# A nanobody on the strands and helices of a PqqD family protein

The binder covered a largely hydrophobic surface of a PqqD family protein from Bacteroidota, where a set of strands carrying a few acidic side chains met a helical stretch. All effects on binding described here are presumably sensible guesses, drawn like the structures from computation, and none was measured.

Target sequence: MNNMKNFTISNKGVAFENFIDEIVVVNLPIGYYYSLKGSARALFLHIVNGSNREILSKFIVSNFEVTMEDAVSAAEDFITKLDGHNLLVETMNVEDIIPNEMIERTPFDIPTIEIYDDMKELLSLDPIHDVDSVQGWPLKK

Starting nanobody (VHH): DVQLQESGGGLVQAGGSLRLSCAASGSIDSFFVIGWWRQAPGKEREFVARILLGRLTGLADSVKGRFTISIDSAENTLALQMNRLKPEDTAVYYCFALRGSQYWGQGTQVTVSS

In silico complex, binder last:
Amino acid sequence: MNNMKNFTISNKGVAFENFIDEIVVVNLPIGYYYSLKGSARALFLHIVNGSNREILSKFIVSNFEVTMEDAVSAAEDFITKLDGHNLLVETMNVEDIIPNEMIERTPFDIPTIEIYDDMKELLSLDPIHDVDSVQGWPLKK
Amino acid sequence: DVQLQESGGGLVQAGGSLRLSCAASGSIDSFFVIGWWRQAPGKEREFVARILLGRLTGLADSVKGRFTISIDSAENTLALQMNRLKPEDTAVYYCFALRGSQYWGQGTQVTVSS
Repeated sequence: MNNMKNFTISNKGVAFENFIDEIVVVNLPIGYYYSLKGSARALFLHIVNGSNREILSKFIVSNFEVTMEDAVSAAEDFITKLDGHNLLVETMNVEDIIPNEMIERTPFDIPTIEIYDDMKELLSLDPIHDVDSVQGWPLKK
Repeated sequence: DVQLQESGGGLVQAGGSLRLSCAASGSIDSFFVIGWWRQAPGKEREFVARILLGRLTGLADSVKGRFTISIDSAENTLALQMNRLKPEDTAVYYCFALRGSQYWGQGTQVTVSS
């Protein structure tokens, strides 16, 4: 468990893009990519601007129909998952959540991160080696 | 499903240029990988260039400095600008896209004469 107090999404070999239905994150050094949808997508976008455990929990309660107790648990689990993949770095730039009653809270799904390692060749910029997938990416059915 | 259609292939003298285009049936900006592979007679299909996340370009060492890959969002096309062509660039060039599944075009022939 890291002791990082304030964090944001790493920019060291990590990139992401916000697509219509999901955020796709790539970890170029290890060749993994990740899909984040629903609440996970919202939490990730919030973290891009800098966050911490307390602020993320407030963000969740402010935007989703969930108790603070469940928000704290979900925040911790989500942070732990991102940190376990080296997707977080320390930052000094965080802003507290200002309550806004105008925000319509939506149903809360448990934040999940889908993890994929089947495109390492394309992600590493080394397209010559795809020896671990046995069929290789050029093969069609 | 996604359909990809290449165009712009042809015969060109060594040192010349060609521009390949790939039209997609879905939004070109929706693929986390889109790019070009090629296959010369008797050889395995090999990577040429790709765009990751709509913005991160990568090229094979054999084409760096000569080829440029780009997306034209207004025309919904992927382009490959090929300059200073060599006979070794002779191949069928395939457009490739990845979004959950892999999608391949039918290919366009590029022939570089010495």

Numbering runs sequentially along each chain and follows no antibody scheme. Each variant was built on, and compared with, the top design up to that point, called the reference. Mutations always refer to the binder.

## CDR2, CDR1 and the strand face

In the starting model, binder L53 of CDR2 lay across target A15, F16, E17, F19, V24 and V26, while binder R55 formed a salt bridge with target E17. F32 of CDR1 rested against target F19, V24 and Y33. On the helical side, binder W37, R50 and F96 met target L122.

The first variant combined D29L in CDR1 with L56V in CDR2 and ranked far worse. Binder D29 had only grazed target F19, and L56 had only grazed target A15, yet the variant could not be placed reliably on the target. Such light contacts did not explain the loss, and the starting design remained the reference.

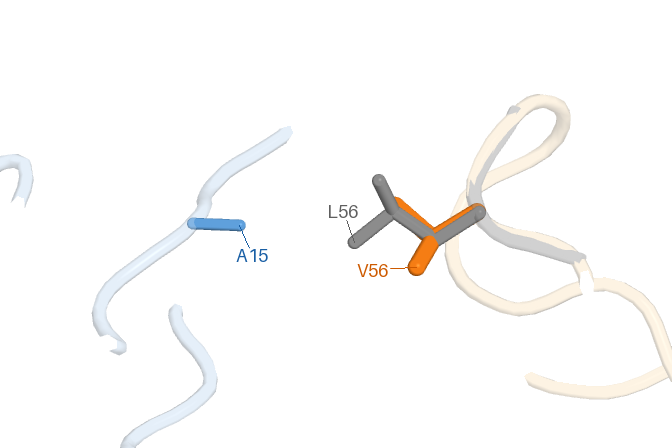
L56V near target A15, with the variant laid onto the earlier pose; in close-ups the old side chain is gray, the new one orange and target residues blue. Dashes in these pictures mark polar contacts in a single prediction; the description keeps to bonds found in a majority of the models.

G54R, in CDR2, was expected to enhance affinity. Glycine had made no lasting contact, whereas arginine, in a shifted pose, lay against target E17 and F19 and formed a salt bridge with E17. Its long chain and positive tip probably suited a spot where an aromatic ring adjoined an acid. This variant became the reference.

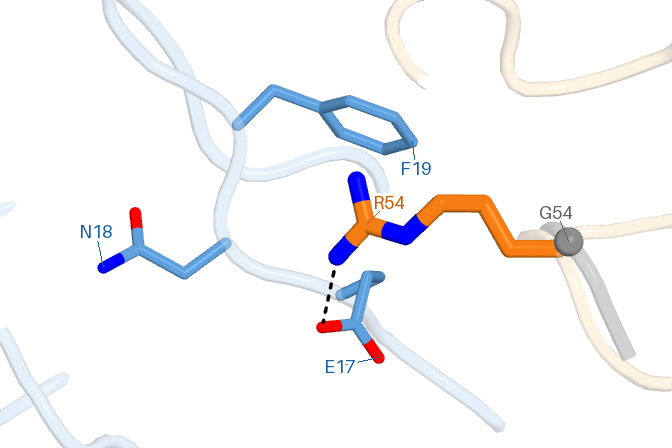
G54R beside target E17, N18 and F19, with the old binder laid onto the new pose.

The CDR2 combination R50Y, L53M and L59I brought a large predicted loss. Binder R50 had hydrogen-bonded to the backbone of target L122, L53 had covered the strand face, and L59 had brushed target D126. No dependable binding mode emerged, and no single mutation could be blamed.

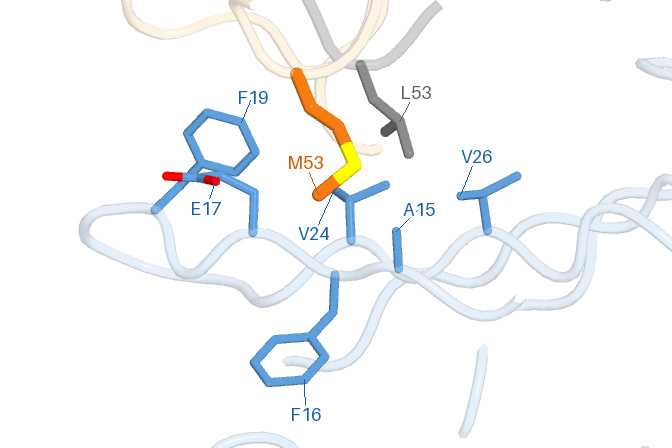
L53M among target A15, F16, E17, F19, V24 and V26.

T57E, also in CDR2, was predicted to be harmless but no improvement, and was not kept. Threonine had skimmed target D126, and glutamate skimmed target I128 instead, while binder F32 traded target Y33 for E22. The position seemed too peripheral for the added charge to matter.

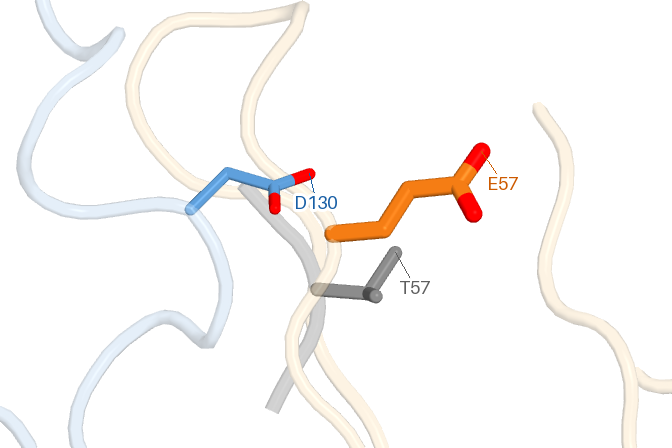
T57E near target D130.

R54Y ranked worse. Tyrosine still leaned on target E17 and hydrogen-bonded to it, but the salt bridge and the contact with target F19 were gone, and binder L53 lost touch with target V26. A neutral hydrogen bond was apparently a poor substitute for what arginine offered.

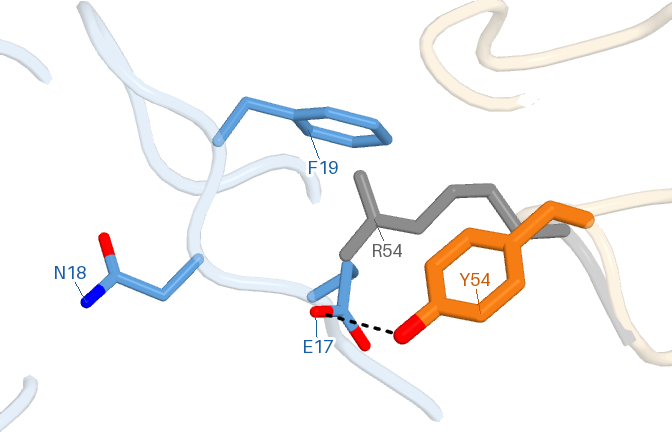
R54Y beside target E17, N18 and F19.

Shortening another CDR2 residue with L52V was expected to reduce affinity. Valine reached the same target residues as leucine, V26 and L123, although a salt bridge between binder K64 and target D126 disappeared. The smaller side chain may have filled the space between strand and helix less snugly.

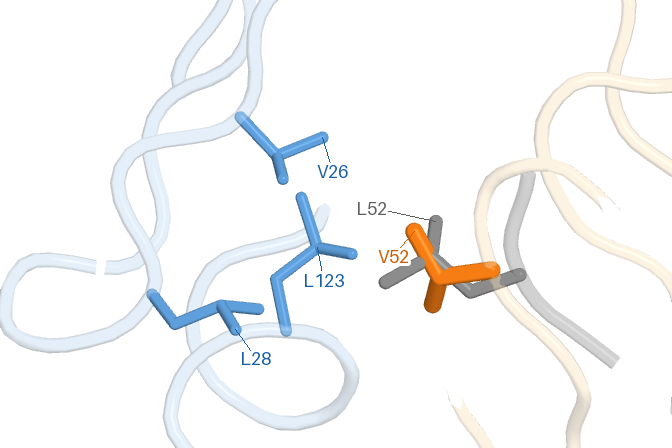
L52V near target V26, L28 and L123.

L53Y on its own was predicted to be very harmful. Leucine had nestled against target A15, F16, E17, V24 and V26, and with tyrosine the model found no trustworthy pose. A large, rigid ring with a hydroxyl probably could not fit this mostly nonpolar site.

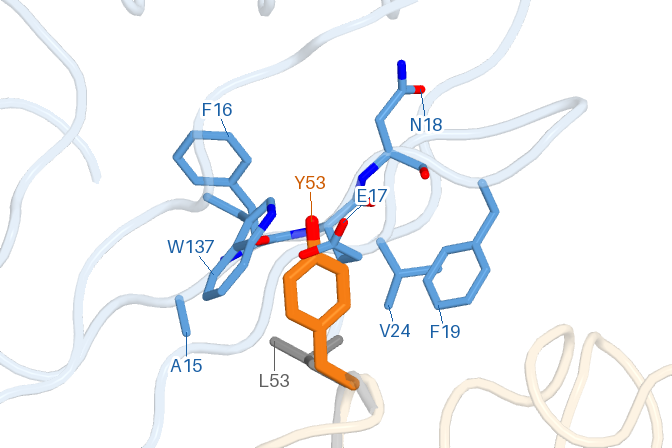
L53Y among target A15 to F19, V24 and W137, with the variant laid onto the earlier pose.

Pairing F31L in CDR1 with R55L in CDR2 ranked far worse. Binder F31 had been in faint contact with target F19, and R55 had paired with target E17, which leucine cannot do. The complex became uncertain, but the pair did not reveal which mutation was responsible.

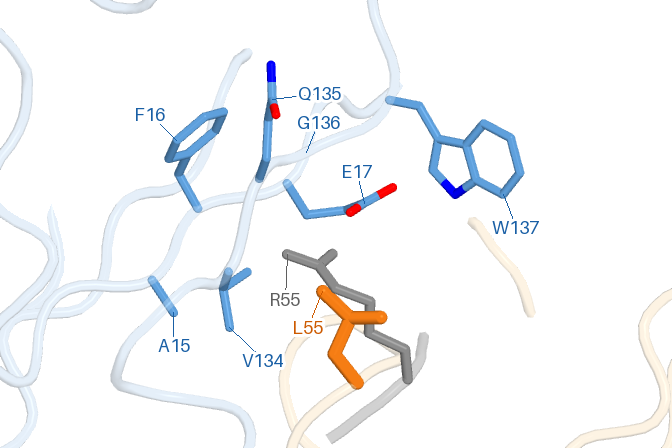
R55L near target A15 to E17 and V134 to W137.

L53S and R55E, joined by F96W in CDR3, gave another large predicted loss, again without a reliable pose. Serine removed most of the nonpolar bulk at binder position 53, glutamate put a like charge where arginine had met target E17, and tryptophan enlarged a ring that had rested on target M119. Any of these could have contributed.

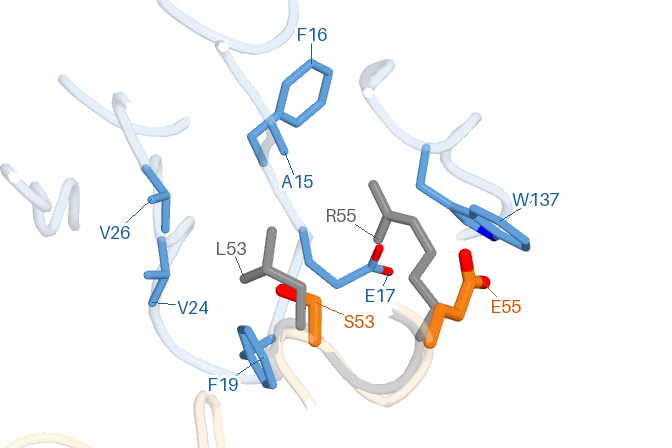
L53S and R55E near target A15, F16, E17, F19, V24, V26 and W137, with the variant laid onto the earlier pose.

With R50Y, L53T and L59M together, affinity was expected to fall sharply. The mutations replaced the arginine bonded to the target L122 backbone, the leucine on the strand face and a marginal neighbour of target D126. No convincing complex formed in the model. Threonine may have been too short and polar for position 53, but it was not tested alone, and the G54R design remained the reference.

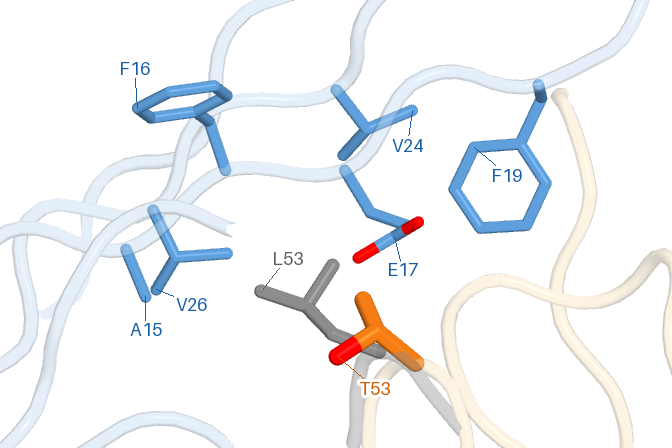
L53T among target A15, F16, E17, F19, V24 and V26, with the variant laid onto the earlier pose.

## The helical patch and the surrounding loops

D29L and V33L in CDR1, with L98H in CDR3, ranked better. Binder H98 hydrogen-bonded to target Y33 and settled against target M119, both of which leucine had only grazed. Binder L33 contacted target M119 where valine had met L122, and position 29 stayed in light touch with target F19. Meanwhile, binder R54 no longer leaned on target E17, and the salt bridge from binder K64 to target D126 was lost.

Histidine plausibly suited a site with both a tyrosine hydroxyl and a methionine, though the credit could not be divided. All three mutations entered the reference.

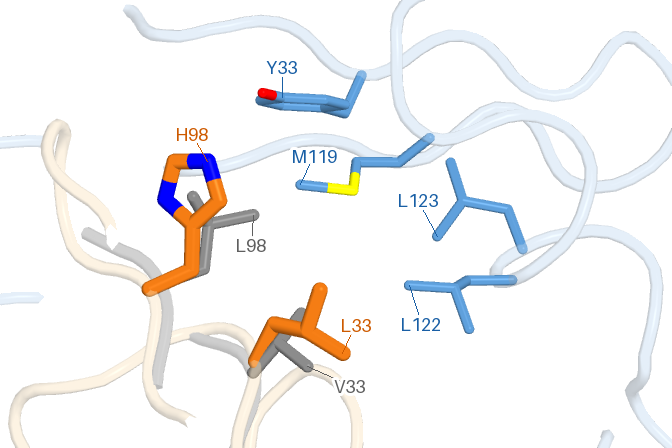
L98H and V33L near target Y33, M119, L122 and L123.

F31L alone was predicted to be harmful. Both side chains just brushed target F19, so the contacts did not account for the result. The ring may have helped to shape CDR1.

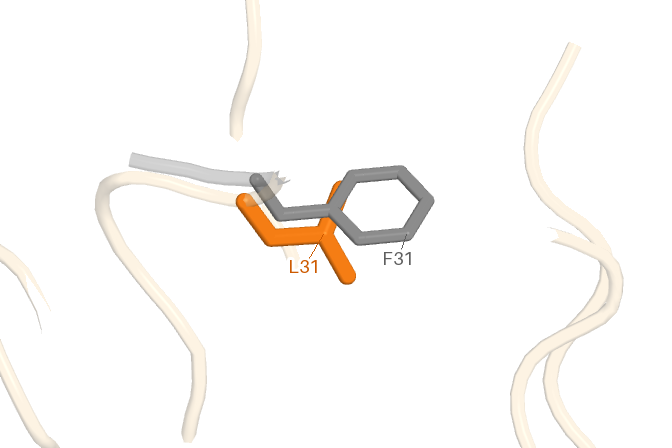
F31L, with no target residue close enough to be drawn.

A variant carrying L53Y, R55K and F96L ranked far worse and had no credible pose. Binder R55 had engaged target E17, the F16 backbone, G136 and W137, while F96 had no persistent contact in this reference. Since L53Y had caused a similar predicted loss by itself, it could have been sufficient here too.

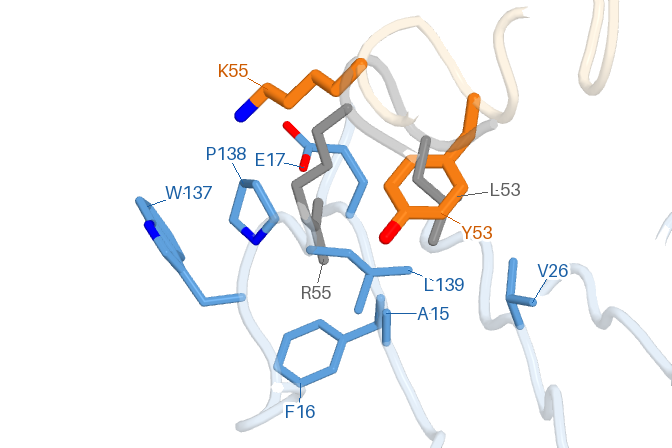
L53Y and R55K near target A15 to E17, V26 and W137 to L139.

L56I left the ranking essentially unchanged and was not adopted. Leucine had grazed target A15 and D130, and isoleucine grazed only A15. The pose shifted and binder F96 regained target M119, with no net predicted benefit.

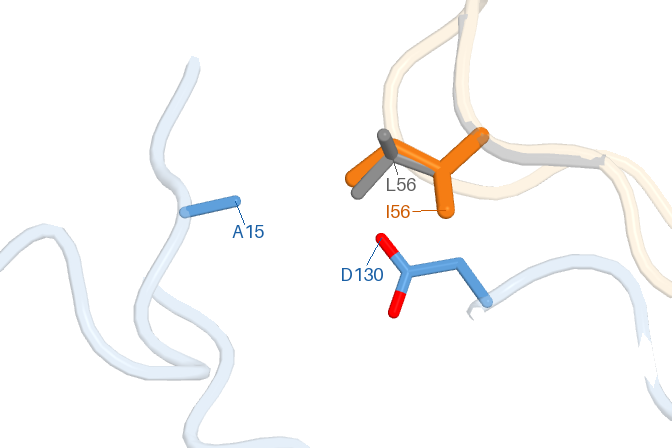
L56I near target A15 and D130, with the old binder laid onto the new pose.

## CDR3 and CDR2 along the strands

I34V in CDR1 together with G100Y in CDR3 was a predicted gain. Neither original residue had a stable target contact, and V34 made none. Binder Y100, however, lay against target E22, Y33 and Y116 and hydrogen-bonded to E22 and S35. As the pose shifted, binder R99 formed a salt bridge with target E22, while binder F47 lost its contact with target L122 and R50 lost its bond to that residue's backbone.

A hydroxyl-bearing ring seemed well matched to this aromatic and polar patch, although an indirect effect of I34V could not be excluded. Both mutations were carried into the reference.

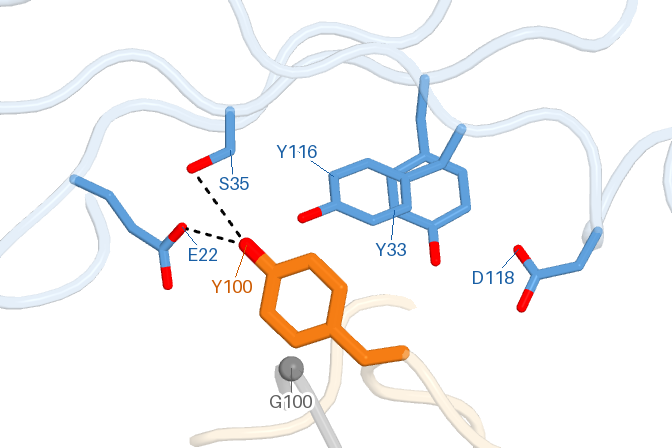
G100Y among target E22, Y33, S35, Y116 and D118.

F31N with R54V was expected to reduce affinity. Asparagine, like phenylalanine, hardly reached target F19. In a shifted pose, binder V54 kept contact with target F19 but lacked arginine's salt bridge to E17 and its hydrogen bond to the N18 backbone. Both positions had been sensitive to single mutations, so both may have contributed.

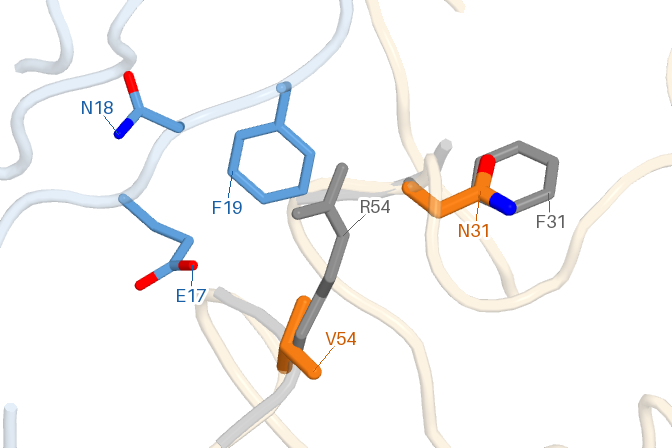
R54V and F31N near target E17, N18 and F19.

R55S was predicted to be harmless, ranking level with the reference, which stayed in place. Serine gave up the salt bridge to target E17, the hydrogen bond to the F16 backbone and the contact with W137. Binder L56 took over target W137 and binder F47 reached target D126, which may have compensated. With R54 also available to pair with target E17, R55 appeared dispensable in this background.

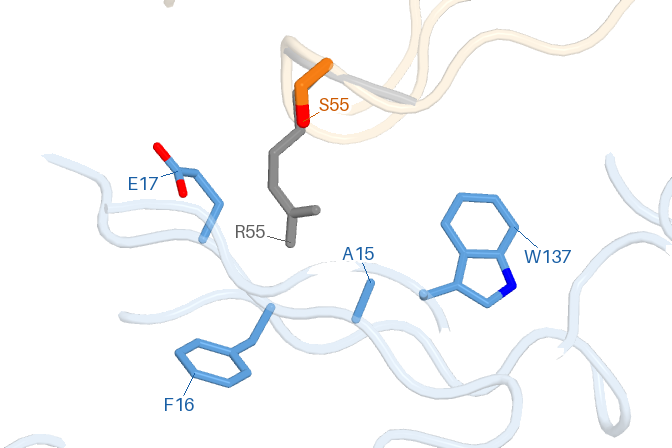
R55S near target A15, F16, E17 and W137.

R50S and L59Y in CDR2, combined with Y100R, ranked worse. Binder positions 50 and 59 were marginal before and after, with S50 skimming target I128 and Y59 skimming P127. Binder R100 formed a salt bridge with target E22, hydrogen-bonded to S35 and Y116 and lay against Y116, while binder L56 gained target W137. However, R100 lost tyrosine's contact with target Y33 and came close to the positive target K37. That repulsion and the missing ring may have outweighed the new bonds, though Y100R was not isolated.

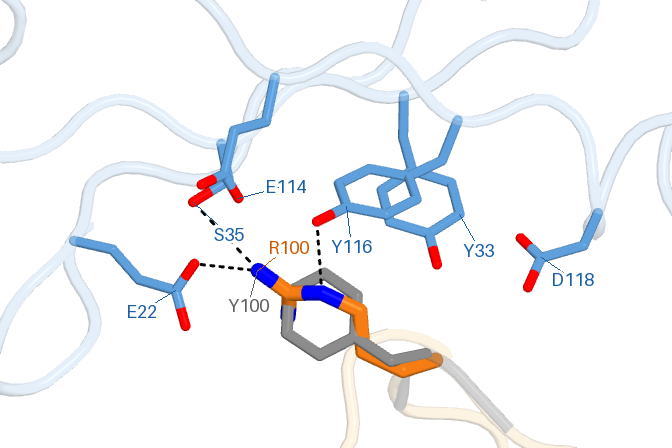
Y100R among target E22, Y33, S35, E114, Y116 and D118.

## What this surface wanted

The best design overall carried D29L, V33L, I34V, G54R, L98H and G100Y. It ranked far better than the start, and its interface was modelled with confidence.

Final sequence: DVQLQESGGGLVQAGGSLRLSCAASGSILSFFLVGWWRQAPGKEREFVARILLRRLTGLADSVKGRFTISIDSAENTLALQMNRLKPEDTAVYYCFAHRYSQYWGQGTQVTVSS

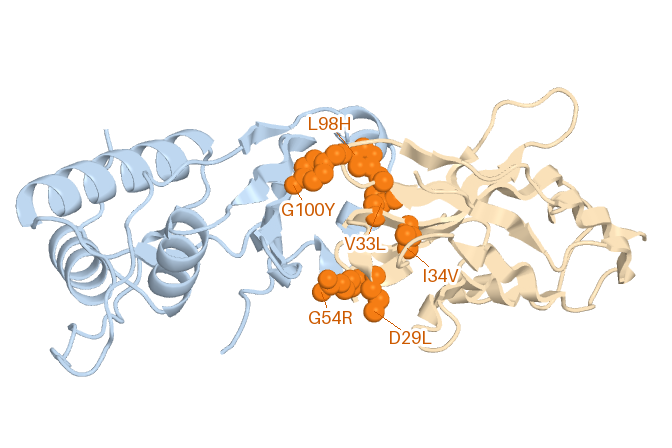
The whole final complex, with the target pale blue, the binder pale orange and side chains that differ from the start as orange spheres.

The predictions favored a nonpolar centre, with leucine at binder position 53 on the strand face and leucine rather than valine at 52, beside target V26. Binder F32 covered target F19, V24 and Y33, while L33, W37 and F96 covered target M119 and L122. Phenylalanine was also preferred at binder position 31, despite its slight contact.

Around that centre, they favored arginine at 54 for target E17 and F19. Histidine at 98 and tyrosine at 100, each introduced with other mutations, combined ring contacts with hydrogen bonds around target Y33, E22 and S35, and binder R99 paired with E22. Positions 55, 56 and 57 each tolerated a substitution without a predicted gain.

The predictions argued most strongly against replacing binder L53, since every such variant lost its pose, although only tyrosine was tested alone. They also disfavored neutral replacements for R54 and, more tentatively, a positive charge at position 100 near target K37.